A binder for this site on a Rap1a immunity protein domain-containing protein from Azonexaceae faced a mixed chemical problem. Helices and neighboring loops presented nonpolar side chains among charged ones. Covering nonpolar surface is generally favorable, but taking water away from a charge is costly unless a polar partner replaces it.

Target sequence: MKHLACLIALLLASSAHAYSGKELREDCQAAEAFFAQKKHTDPYDSVKSARCISYIAGFADGYAVGDYLSDKVGVKLNAFCLPAEGDMSFRLVRAVQAQLDRQPPNSSANTAATVAAALSNAFPCTETLERKK

Starting binder, a nanobody of 122 residues: QVQLVETGGGLVQAGGSLRLSCAASGNISTGFVMGWYRQAPGKQRELVAAIFAFGAKLYADSVQGRFTISRDNAKNAVYLQMNSLTPEDTAVYFCNAKRFGAPPDDDEGDYWGQGTQVTVSS

Folding the sequences together gives this model.
């Protein structure tokens, strides 16, 4: 019983699925309907809309936490610069949708890498390259 | 321009609780990381807790499990619930608003409150 329970727990852990780029694409299409305020759809979503928004929000907070931790040892992250104004959720989702529109529909790109590329393209930190010495 | 005002400090017995509040005047967008820092006499200011734009939280090891940071964007406020206080928690507590994940050396800057004294007696 105990050894079987341990084997089952290991098997269940190994079967976890990472959030795919295809799932992100589909979920963010649902989120677009909310942000575009299409009157024929539920403005507060579906599970799909919530997954898109929550994934991107978690990515952005994770990046900001990483920047905070790196700053303590003198390293500043500058792959992209999160926007200061406006509805951040809306702006980040729009950036991700633009990136997905640039990618092949069957892309095997990692979901986190896709979000990183989206934010890097939409919110570059060009000021660092132009700063005076 | 942003001003931060802390309230809720005071004197409390060890084992007791306090709730600090930080009210922001001005436009604190979701892009700011809100934090609580503390400074005891003769010591460097240290992070106590931070809350990020979408709800991620960091805590100093010394307060993990005892303190809770929370944010109310509608009220433009940040809170620090402090439980199981010890004399080592005695310090001036400062509210902070700072951009992380933004360009270095930007003029949005670091905003700090005036601080509120927390004194924990044994």
């Amino acid at each position: 019983m105990k050894h079987l329970a341990c084997l089952i727990a290991l098997l269940l852990a190994s079967s976890a699925h990472a959030y795919s780029g295809k799932e992100l694409r589909e979920d963010c299409q649902a989120a677009e309907a909310f942000f575009a305020q299409k009157k024929h759809t539920d403005p507060y979503d579906s599970v799909k809309s919530a997954r898109c928004i929550s994934y991107i929000a978690g990515f952005a907070d994770g990046y900001a936490v990483g920047d905070y931790l790196s700053d303590k040892v003198g390293v500043k992250l500058n792959a992209f610069c999160l926007p200061a104004e406006g509805d951040m959720s809306f702006r980040l989702v729009r950036a991700v949708q633009a990136q997905l529109d640039r990618q092949p529909p069957n892309s095997s790109a990692n979901t986190a890498a896709t979000v990183a590329a989206a934010l890097s393209n939409a919110f570059p930190c060009t000021e660092t390259l132009e700063r005076k010495k | 321009q942003v001003q931060l005002v802390e309230t809720g400090g005071g004197l409390v017995q060890a084992g007791g609780s306090l709730r600090l509040s930080c009210a922001a005047s001005g436009n604190i967008s979701t892009g700011f990381v809100m934090g609580w820092y503390r400074q005891a006499p003769g010591k460097q200011r240290e992070l106590v807790a931070a809350i990020f734009a979408f709800g991620a939280k960091l805590y100093a090891d010394s307060v993990q499990g005892r303190f809770t940071i929370s944010r109310d964007n509608a009220k433009n406020a940040v809170y620090l619930q402090m439980n199981s206080l010890t004399p080592e928690d005695t310090a001036v507590y400062f509210c902070n608003a700072k951009r992380f994940g933004a360009p270095p050396d930007d003029d949005e800057g670091d905003y700090w409150g005036q601080g509120t004294q927390v004194t924990v007696s044994s």

Numbering runs sequentially along each chain and follows no antibody scheme. All structures and outcomes were computed, and none was confirmed by experiment.

At the start, binder residues 53 to 56, in the second complementarity-determining loop (CDR2), made backbone hydrogen bonds to target D61. The binder's F52 and F54 covered nearby nonpolar surface, its L47 and L58 met target Y68, and its CDR3 loop reached target A64, D67, K76 and A84. Each variant was built from, and compared with, the best design up to that point, called the parent sequence. Substitutions always refer to the binder.

## Variant 1: G31Y/A56L/D105T

In the parent sequence, G31 grazed target P83 and M88, A56 lay against target D61, and D105 had no steady partner. If these substitutions were made, binding would probably be severely compromised. No reliable complex emerged, so the loss could not be traced to any one of them.

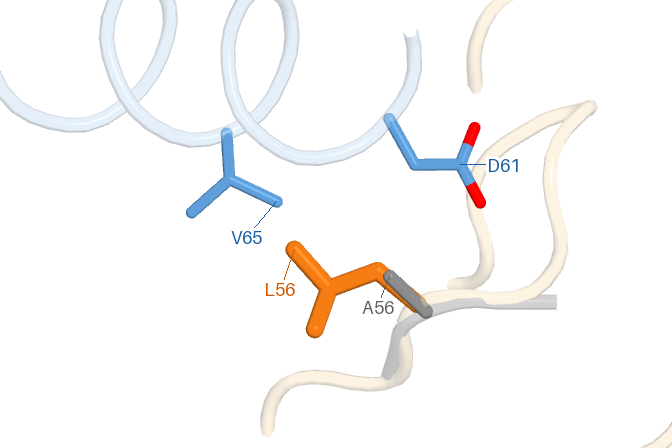
A56L laid onto the parent's pose near target D61 and V65, with the old side chain gray, the new one orange and target residues blue. Each close-up shows one of several predicted models, with close polar atoms joined by dashes; a bond that most other predictions lack is treated as absent in the text.

## Variant 2: G101F

G101, in CDR3, only brushed target D67, K76, F80 and C81. The bottom line was poorer predicted binding. F101 contacted target Y63, A64, F80, C81 and L82 and made a backbone hydrogen bond with the last, while binder P104 left target K76. Fitting the ring may have cost the loop more than the added contacts repaid.

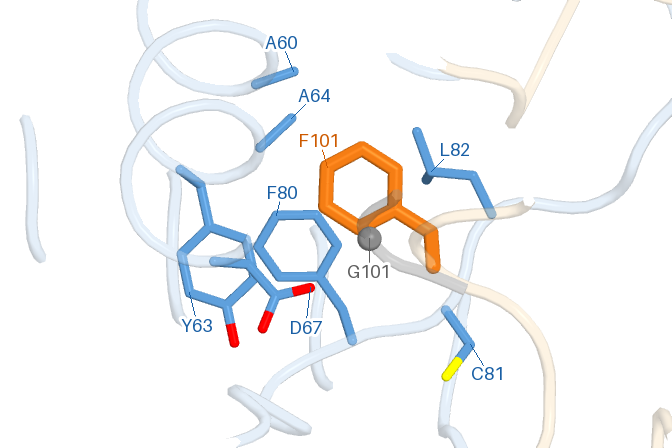
G101F among target Y63, A64, F80, C81 and L82.

## Variant 3: A56T

A56 touched target D61 and bonded to it through the backbone, but its methyl group could form no hydrogen bond. The thing to know about A56T is that it strengthened the modelled interaction, and it was carried forward.

T56 kept both contacts and added a side-chain hydrogen bond to target D61, probably satisfying the partly covered carboxylate more fully. Elsewhere, binder F100 gained target D71 and binder A102 gained target C81, while P104 lost target K76.

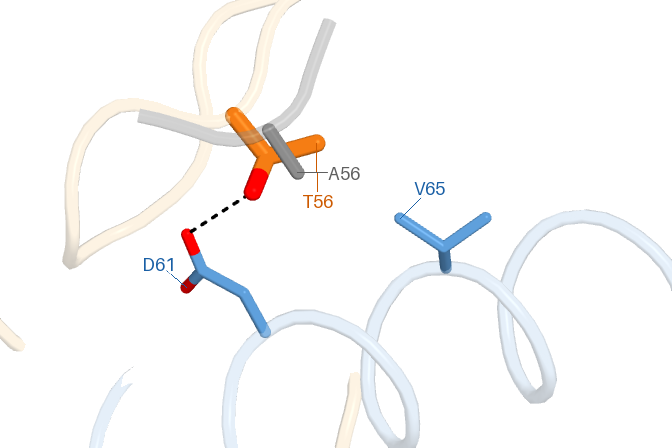
A56T beside target D61 and V65.

## Variant 4: G31F/F52N/K98N

G31 skimmed target M88, F52 rested on target A64, V65 and Y68, and K98 formed a salt bridge with target D71. The prediction was that these substitutions greatly weakened binding. The binder could not be placed with confidence. Losing both an aromatic contact and a charge pair was a plausible cause, although bulk at position 31 could have contributed.

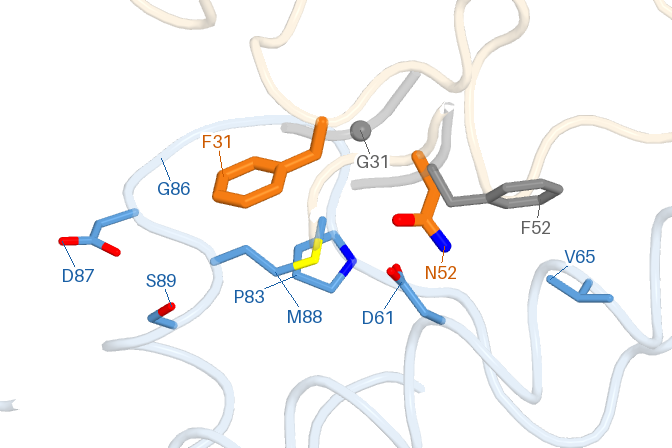
F52N/G31F laid onto the parent's pose near target D61, V65, P83 and M88.

## Variant 5: T56I/G101T/D105E

T56 was hydrogen-bonded to target D61, the G101 backbone now bonded to target D67 and L82, and D105 remained free. With these substitutions, binding would probably be badly impaired. No dependable pose was found. Isoleucine removed a hydroxyl, and threonine may have restricted a backbone shape open to glycine, but neither effect was isolated.

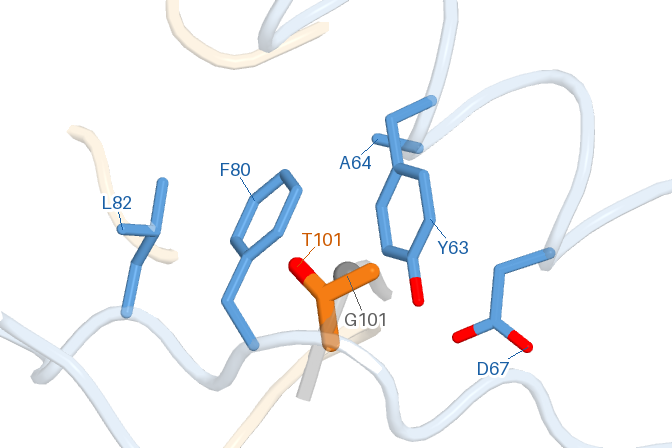
G101T near target Y63, D67, F80 and L82.

## Variant 6: R99V/F100N/P103Y

R99 touched target A84, F100 spanned target A64, D67, Y68 and D71, and P103 met target C81. The net result was far poorer predicted binding. The complex was too uncertain to interpret, although changing these contacts together, including a stiffening proline, may have disorganized CDR3.

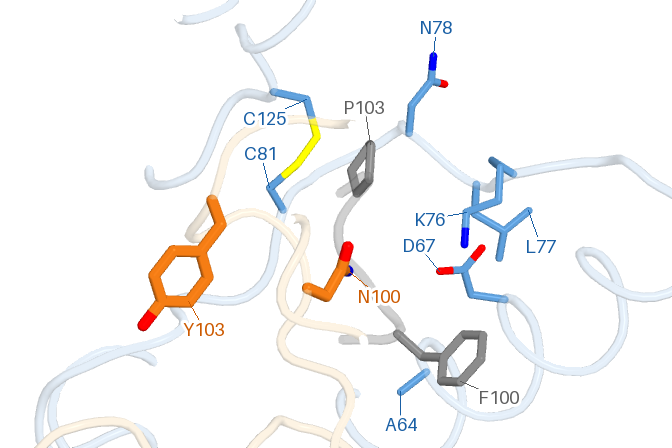
F100N/P103Y laid onto the parent's pose near target A64, D67, K76 and C81.

## Variant 7: F54V

F54 sat among target A57, A60, D61, M88, S89 and L92. The key point is that this substitution alone sharply weakened the computed interaction. No convincing binding arrangement remained. Valine is also nonpolar, but was probably too short to cover the patch occupied by the ring.

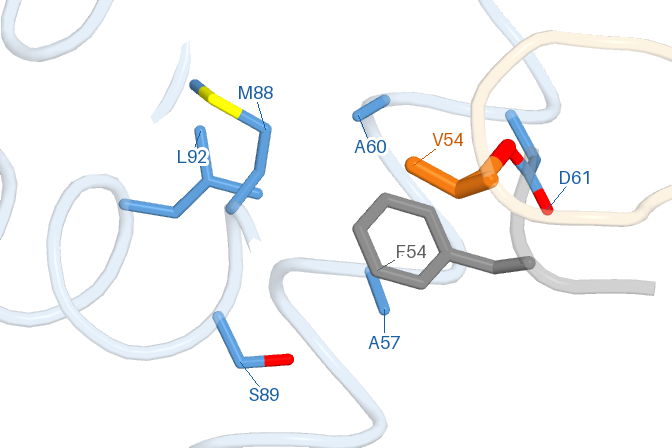
F54V among target A57, A60, D61, M88, S89 and L92.

## Variant 8: F52Y

F52 lay against target A64, V65 and Y68, and tyrosine added only a hydroxyl. The expectation from the modelling was much weaker binding. With no reliable pose, the cause was uncertain, but the hydroxyl may have lacked room or a polar partner on this largely nonpolar surface.

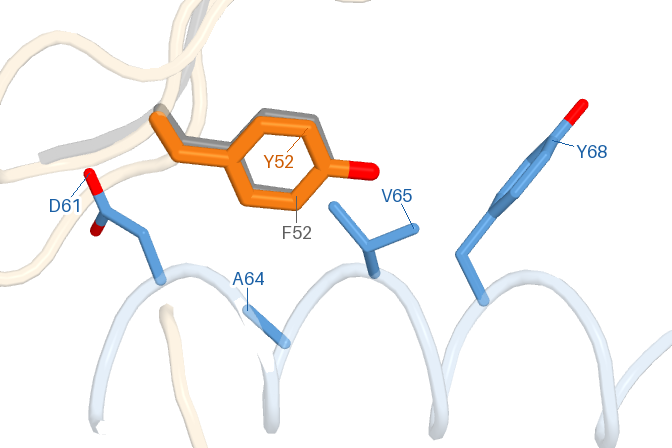
F52Y beside target D61, A64, V65 and Y68.

## Variant 9: A53H/F54L/G101W

A53 touched target M88, F54 covered the patch around target A60 and L92, and the G101 backbone bonded to target D67 and L82. Were all three replaced in this way, binding would probably suffer greatly. The binder found no well-defined position. This agreed with the earlier single substitutions at 54 and 101, and said little about histidine at 53.

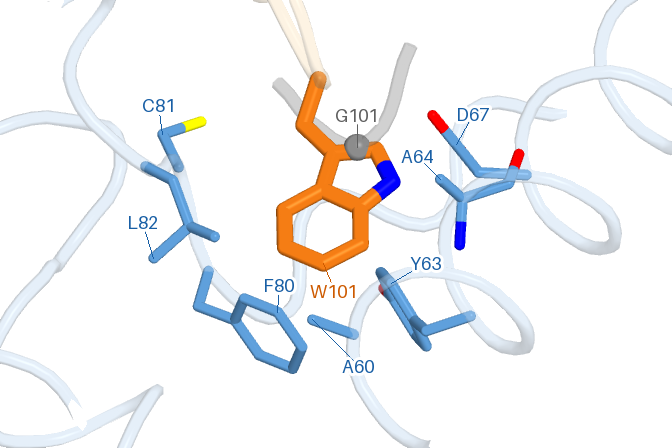
G101W among target Y63, D67, F80 and L82.

## Variant 10: A53R/T56H/F100N

A53 contacted target M88, T56 bonded to target D61, and F100 lay along the target helix from A64 to D71. On balance, predicted binding was poorer.

In a shifted pose, R53 bonded to the backbone of target P83 and E85, H56 to target D61, and N100 to target D67. However, binder L58, R99 and A102 lost contacts with target Y68, A84 and C81, respectively. The new bonds, and fresh contacts with target Y68, apparently did not compensate.

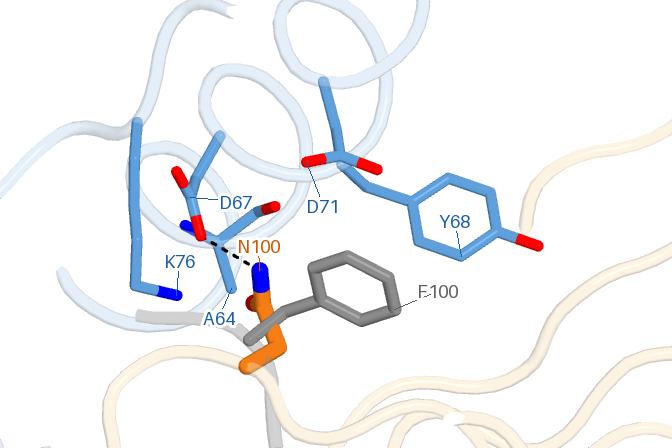
F100N near target A64, D67, Y68 and D71.

## Variant 11: A53W

A53 offered a methyl group to target M88 and a backbone hydrogen bond to target D61. The thing to note is that tryptophan left the predicted interaction about the same, and it was not kept.

W53 retained the backbone bond and reached target A60, Y63, A64, F80 and L82. The pose shifted, and the salt bridge from K98 to target D71 was among the contacts lost. A large ring could evidently be accommodated, but gains and losses seemed to cancel.

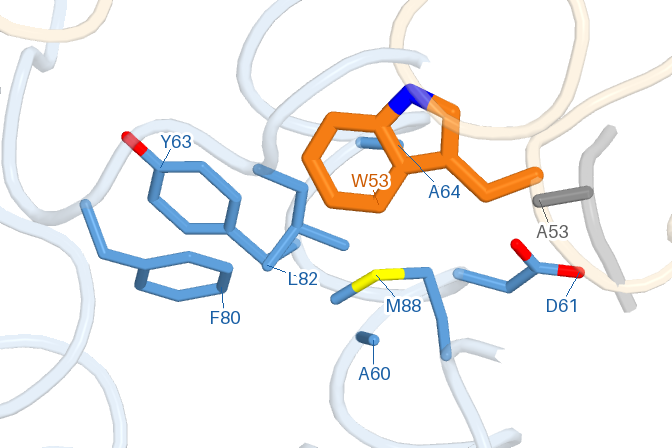
A53W among target A60, Y63, A64, F80 and L82.

## Variant 12: F100Y

F100 contacted target A64, D67, Y68 and D71. The forecast for tyrosine was much weaker binding. Y100 touched target A64 and L82 in an altered pose, and G101 lost its backbone bond to target L82. The added hydroxyl may have been incompatible with the ring's former seat.

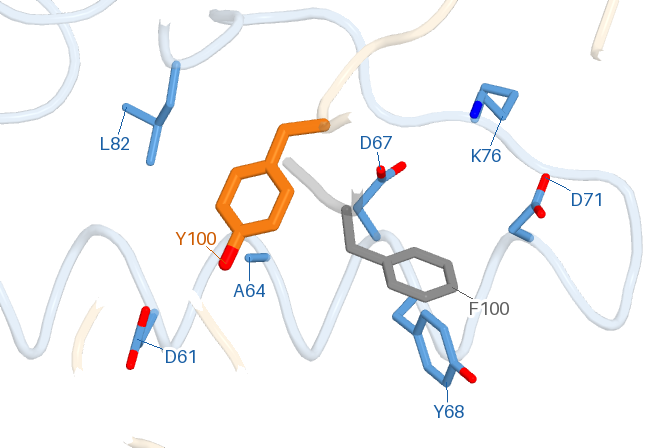
F100Y near target A64, D67, Y68, D71 and L82.

## Variant 13: F54L/G55V/P103I

F54 occupied its nonpolar patch, both it and G55 made backbone bonds to target D61, and P103 touched target C81. If these substitutions were made, binding would probably be heavily compromised. No trustworthy complex resulted. Loss of the ring could have sufficed, though valine may also have distorted the turn around target D61.

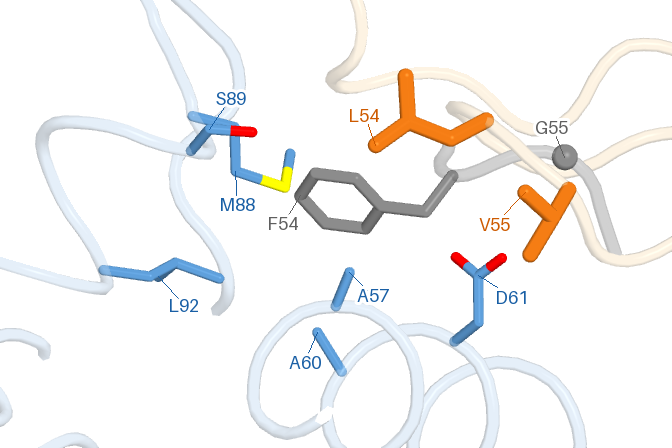
F54L/G55V laid onto the parent's pose near target A57, D61, M88 and L92.

## Variant 14: A53F/F100R/D107E

A53 touched target M88, F100 lay beside the acidic target residues D67 and D71, and D107 had no lasting contact. The bottom line was improved predicted binding, and this variant became the parent sequence.

The pose shifted. F53 kept its backbone bond to target D61 and settled against target A64 and L82. R100 formed a salt bridge with target D67 and hydrogen bonds to target N78 and the backbone of target L77, while E107 stayed unengaged. K98 lost its salt bridge, and G101 exchanged its backbone partners for target T126. A ring on nonpolar surface and a cation beside an acid both made chemical sense, but their contributions could not be separated.

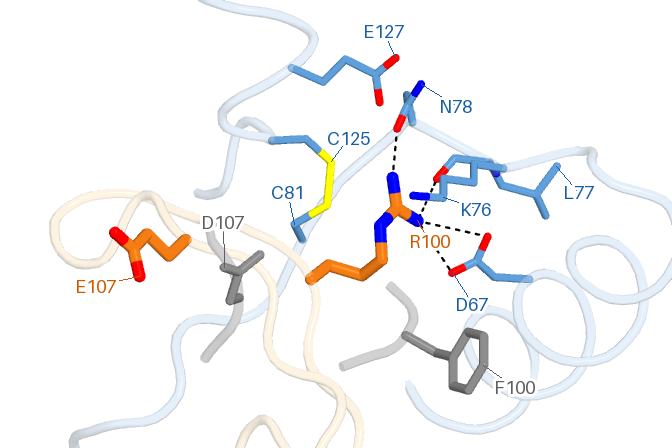
F100R/D107E near target D67, K76, L77 and N78, with the old binder laid onto the new pose.

## Variant 15: F52V/F53L/T56V

F52 contacted target D61, A64, V65 and Y68, F53 met target A64 and L82, and the T56 hydroxyl bonded to target D61. The main finding was a greatly weakened modelled interaction.

V52 no longer reached target A64 or Y68, L53 lost target L82, and V56 lacked the side-chain hydrogen bond. The backbone bonds from 53 and 56 survived, suggesting that they were insufficient without the side chains' support.

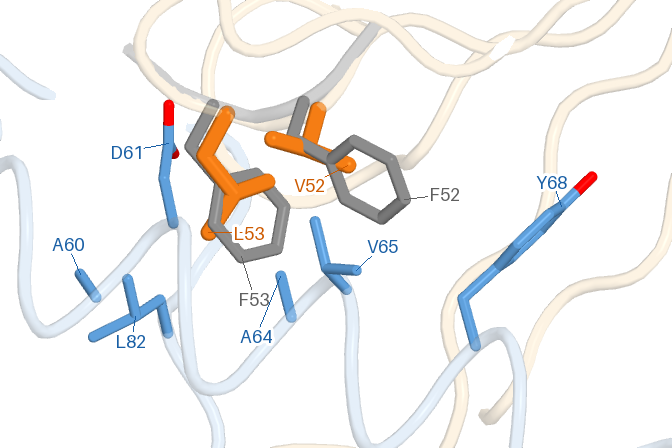
F52V/F53L near target D61, A64, V65, Y68 and L82.

## Variant 16: K98G/P104S/D110N

K98 by now only grazed target Y68, and neither P104 nor D110 had a steady partner. The prediction was that these substitutions strengthened binding, and all three were carried forward.

S104 hydrogen-bonded to target K76, whereas G98 and N110 made no stable contact. As the pose shifted, F53 gained target M88, A102 gained target Y68, and G101 returned from target T126 to target D67. The new serine bond or a more pliable CDR3 may have helped, but no substitution was tested alone.

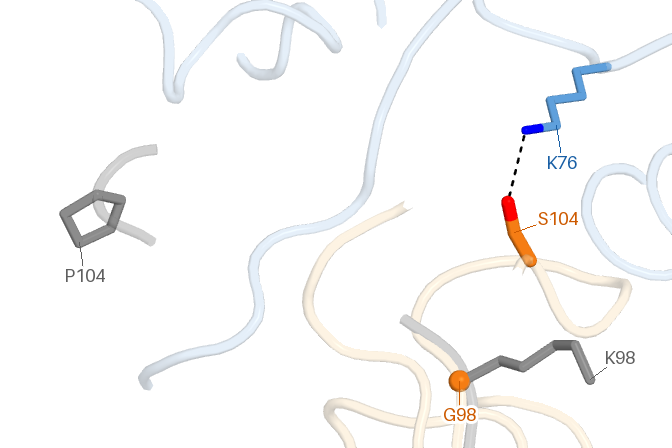
P104S/K98G with target K76, the old binder laid onto the new pose.

## Variant 17: F52Y/F54P/A102I

F52 contacted target D61, A64 and V65, F54 held its patch and its backbone bond to target D61, and A102 touched target Y68 and D71. With these substitutions, binding would probably be far weaker. No credible pose was obtained. F52Y had already been damaging alone, and proline removed both the ring and the backbone NH at 54, so CDR2 was the likely source.

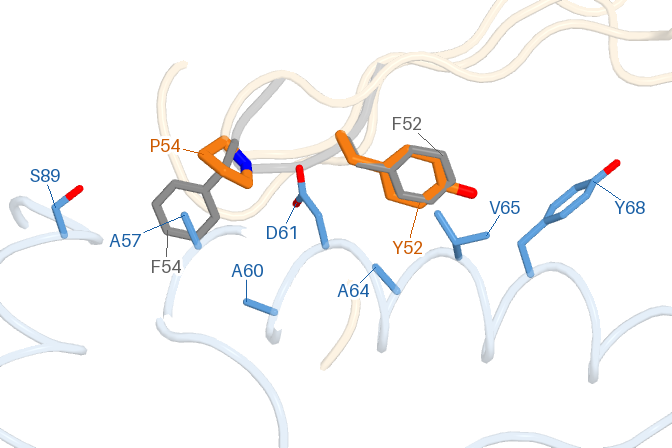
F54P/F52Y laid onto the parent's pose near target A57, A60, D61, V65 and Y68.

## What the target wants from a binder

Variant 16 was the best design overall, with far better predicted binding than the start and a confidently modelled interface. It carried A53F/A56T/K98G/F100R/P104S/D107E/D110N.

Final sequence: QVQLVETGGGLVQAGGSLRLSCAASGNISTGFVMGWYRQAPGKQRELVAAIFFFGTKLYADSVQGRFTISRDNAKNAVYLQMNSLTPEDTAVYFCNAGRRGAPSDDEEGNYWGQGTQVTVSS

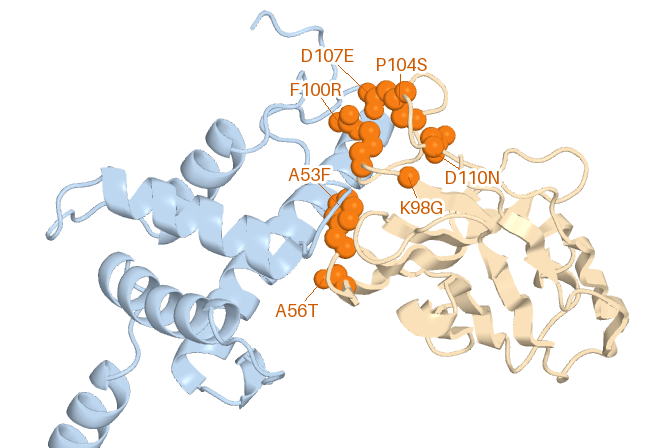
The whole final complex, with the target pale blue, the binder pale orange and side chains that differ from the start as orange spheres.

The predictions favored a CDR2 turn that surrounded target D61 with backbone hydrogen bonds from positions 53 to 56, reinforced by threonine at 56. Around it they favored phenylalanine at 52, against target A64 and V65, and at 54, against target A57, A60, M88 and L92. Position 53 was more tolerant, with phenylalanine reaching target A64, L82 and M88. Binder L47 and L58 covered target Y68.

In CDR3, the favored design paired R100 with target D67, kept glycine at 101, and met target K76 with a hydrogen bond from S104 and salt bridges from D106 and E107. The substitutions there arrived in groups, so their individual worth remained uncertain.

The predictions argued against shrinking the rings at 52 and 54, placing tyrosine at 52 or 100, or enlarging G101. Added contacts did not by themselves improve predicted binding, and had to be weighed against those lost elsewhere.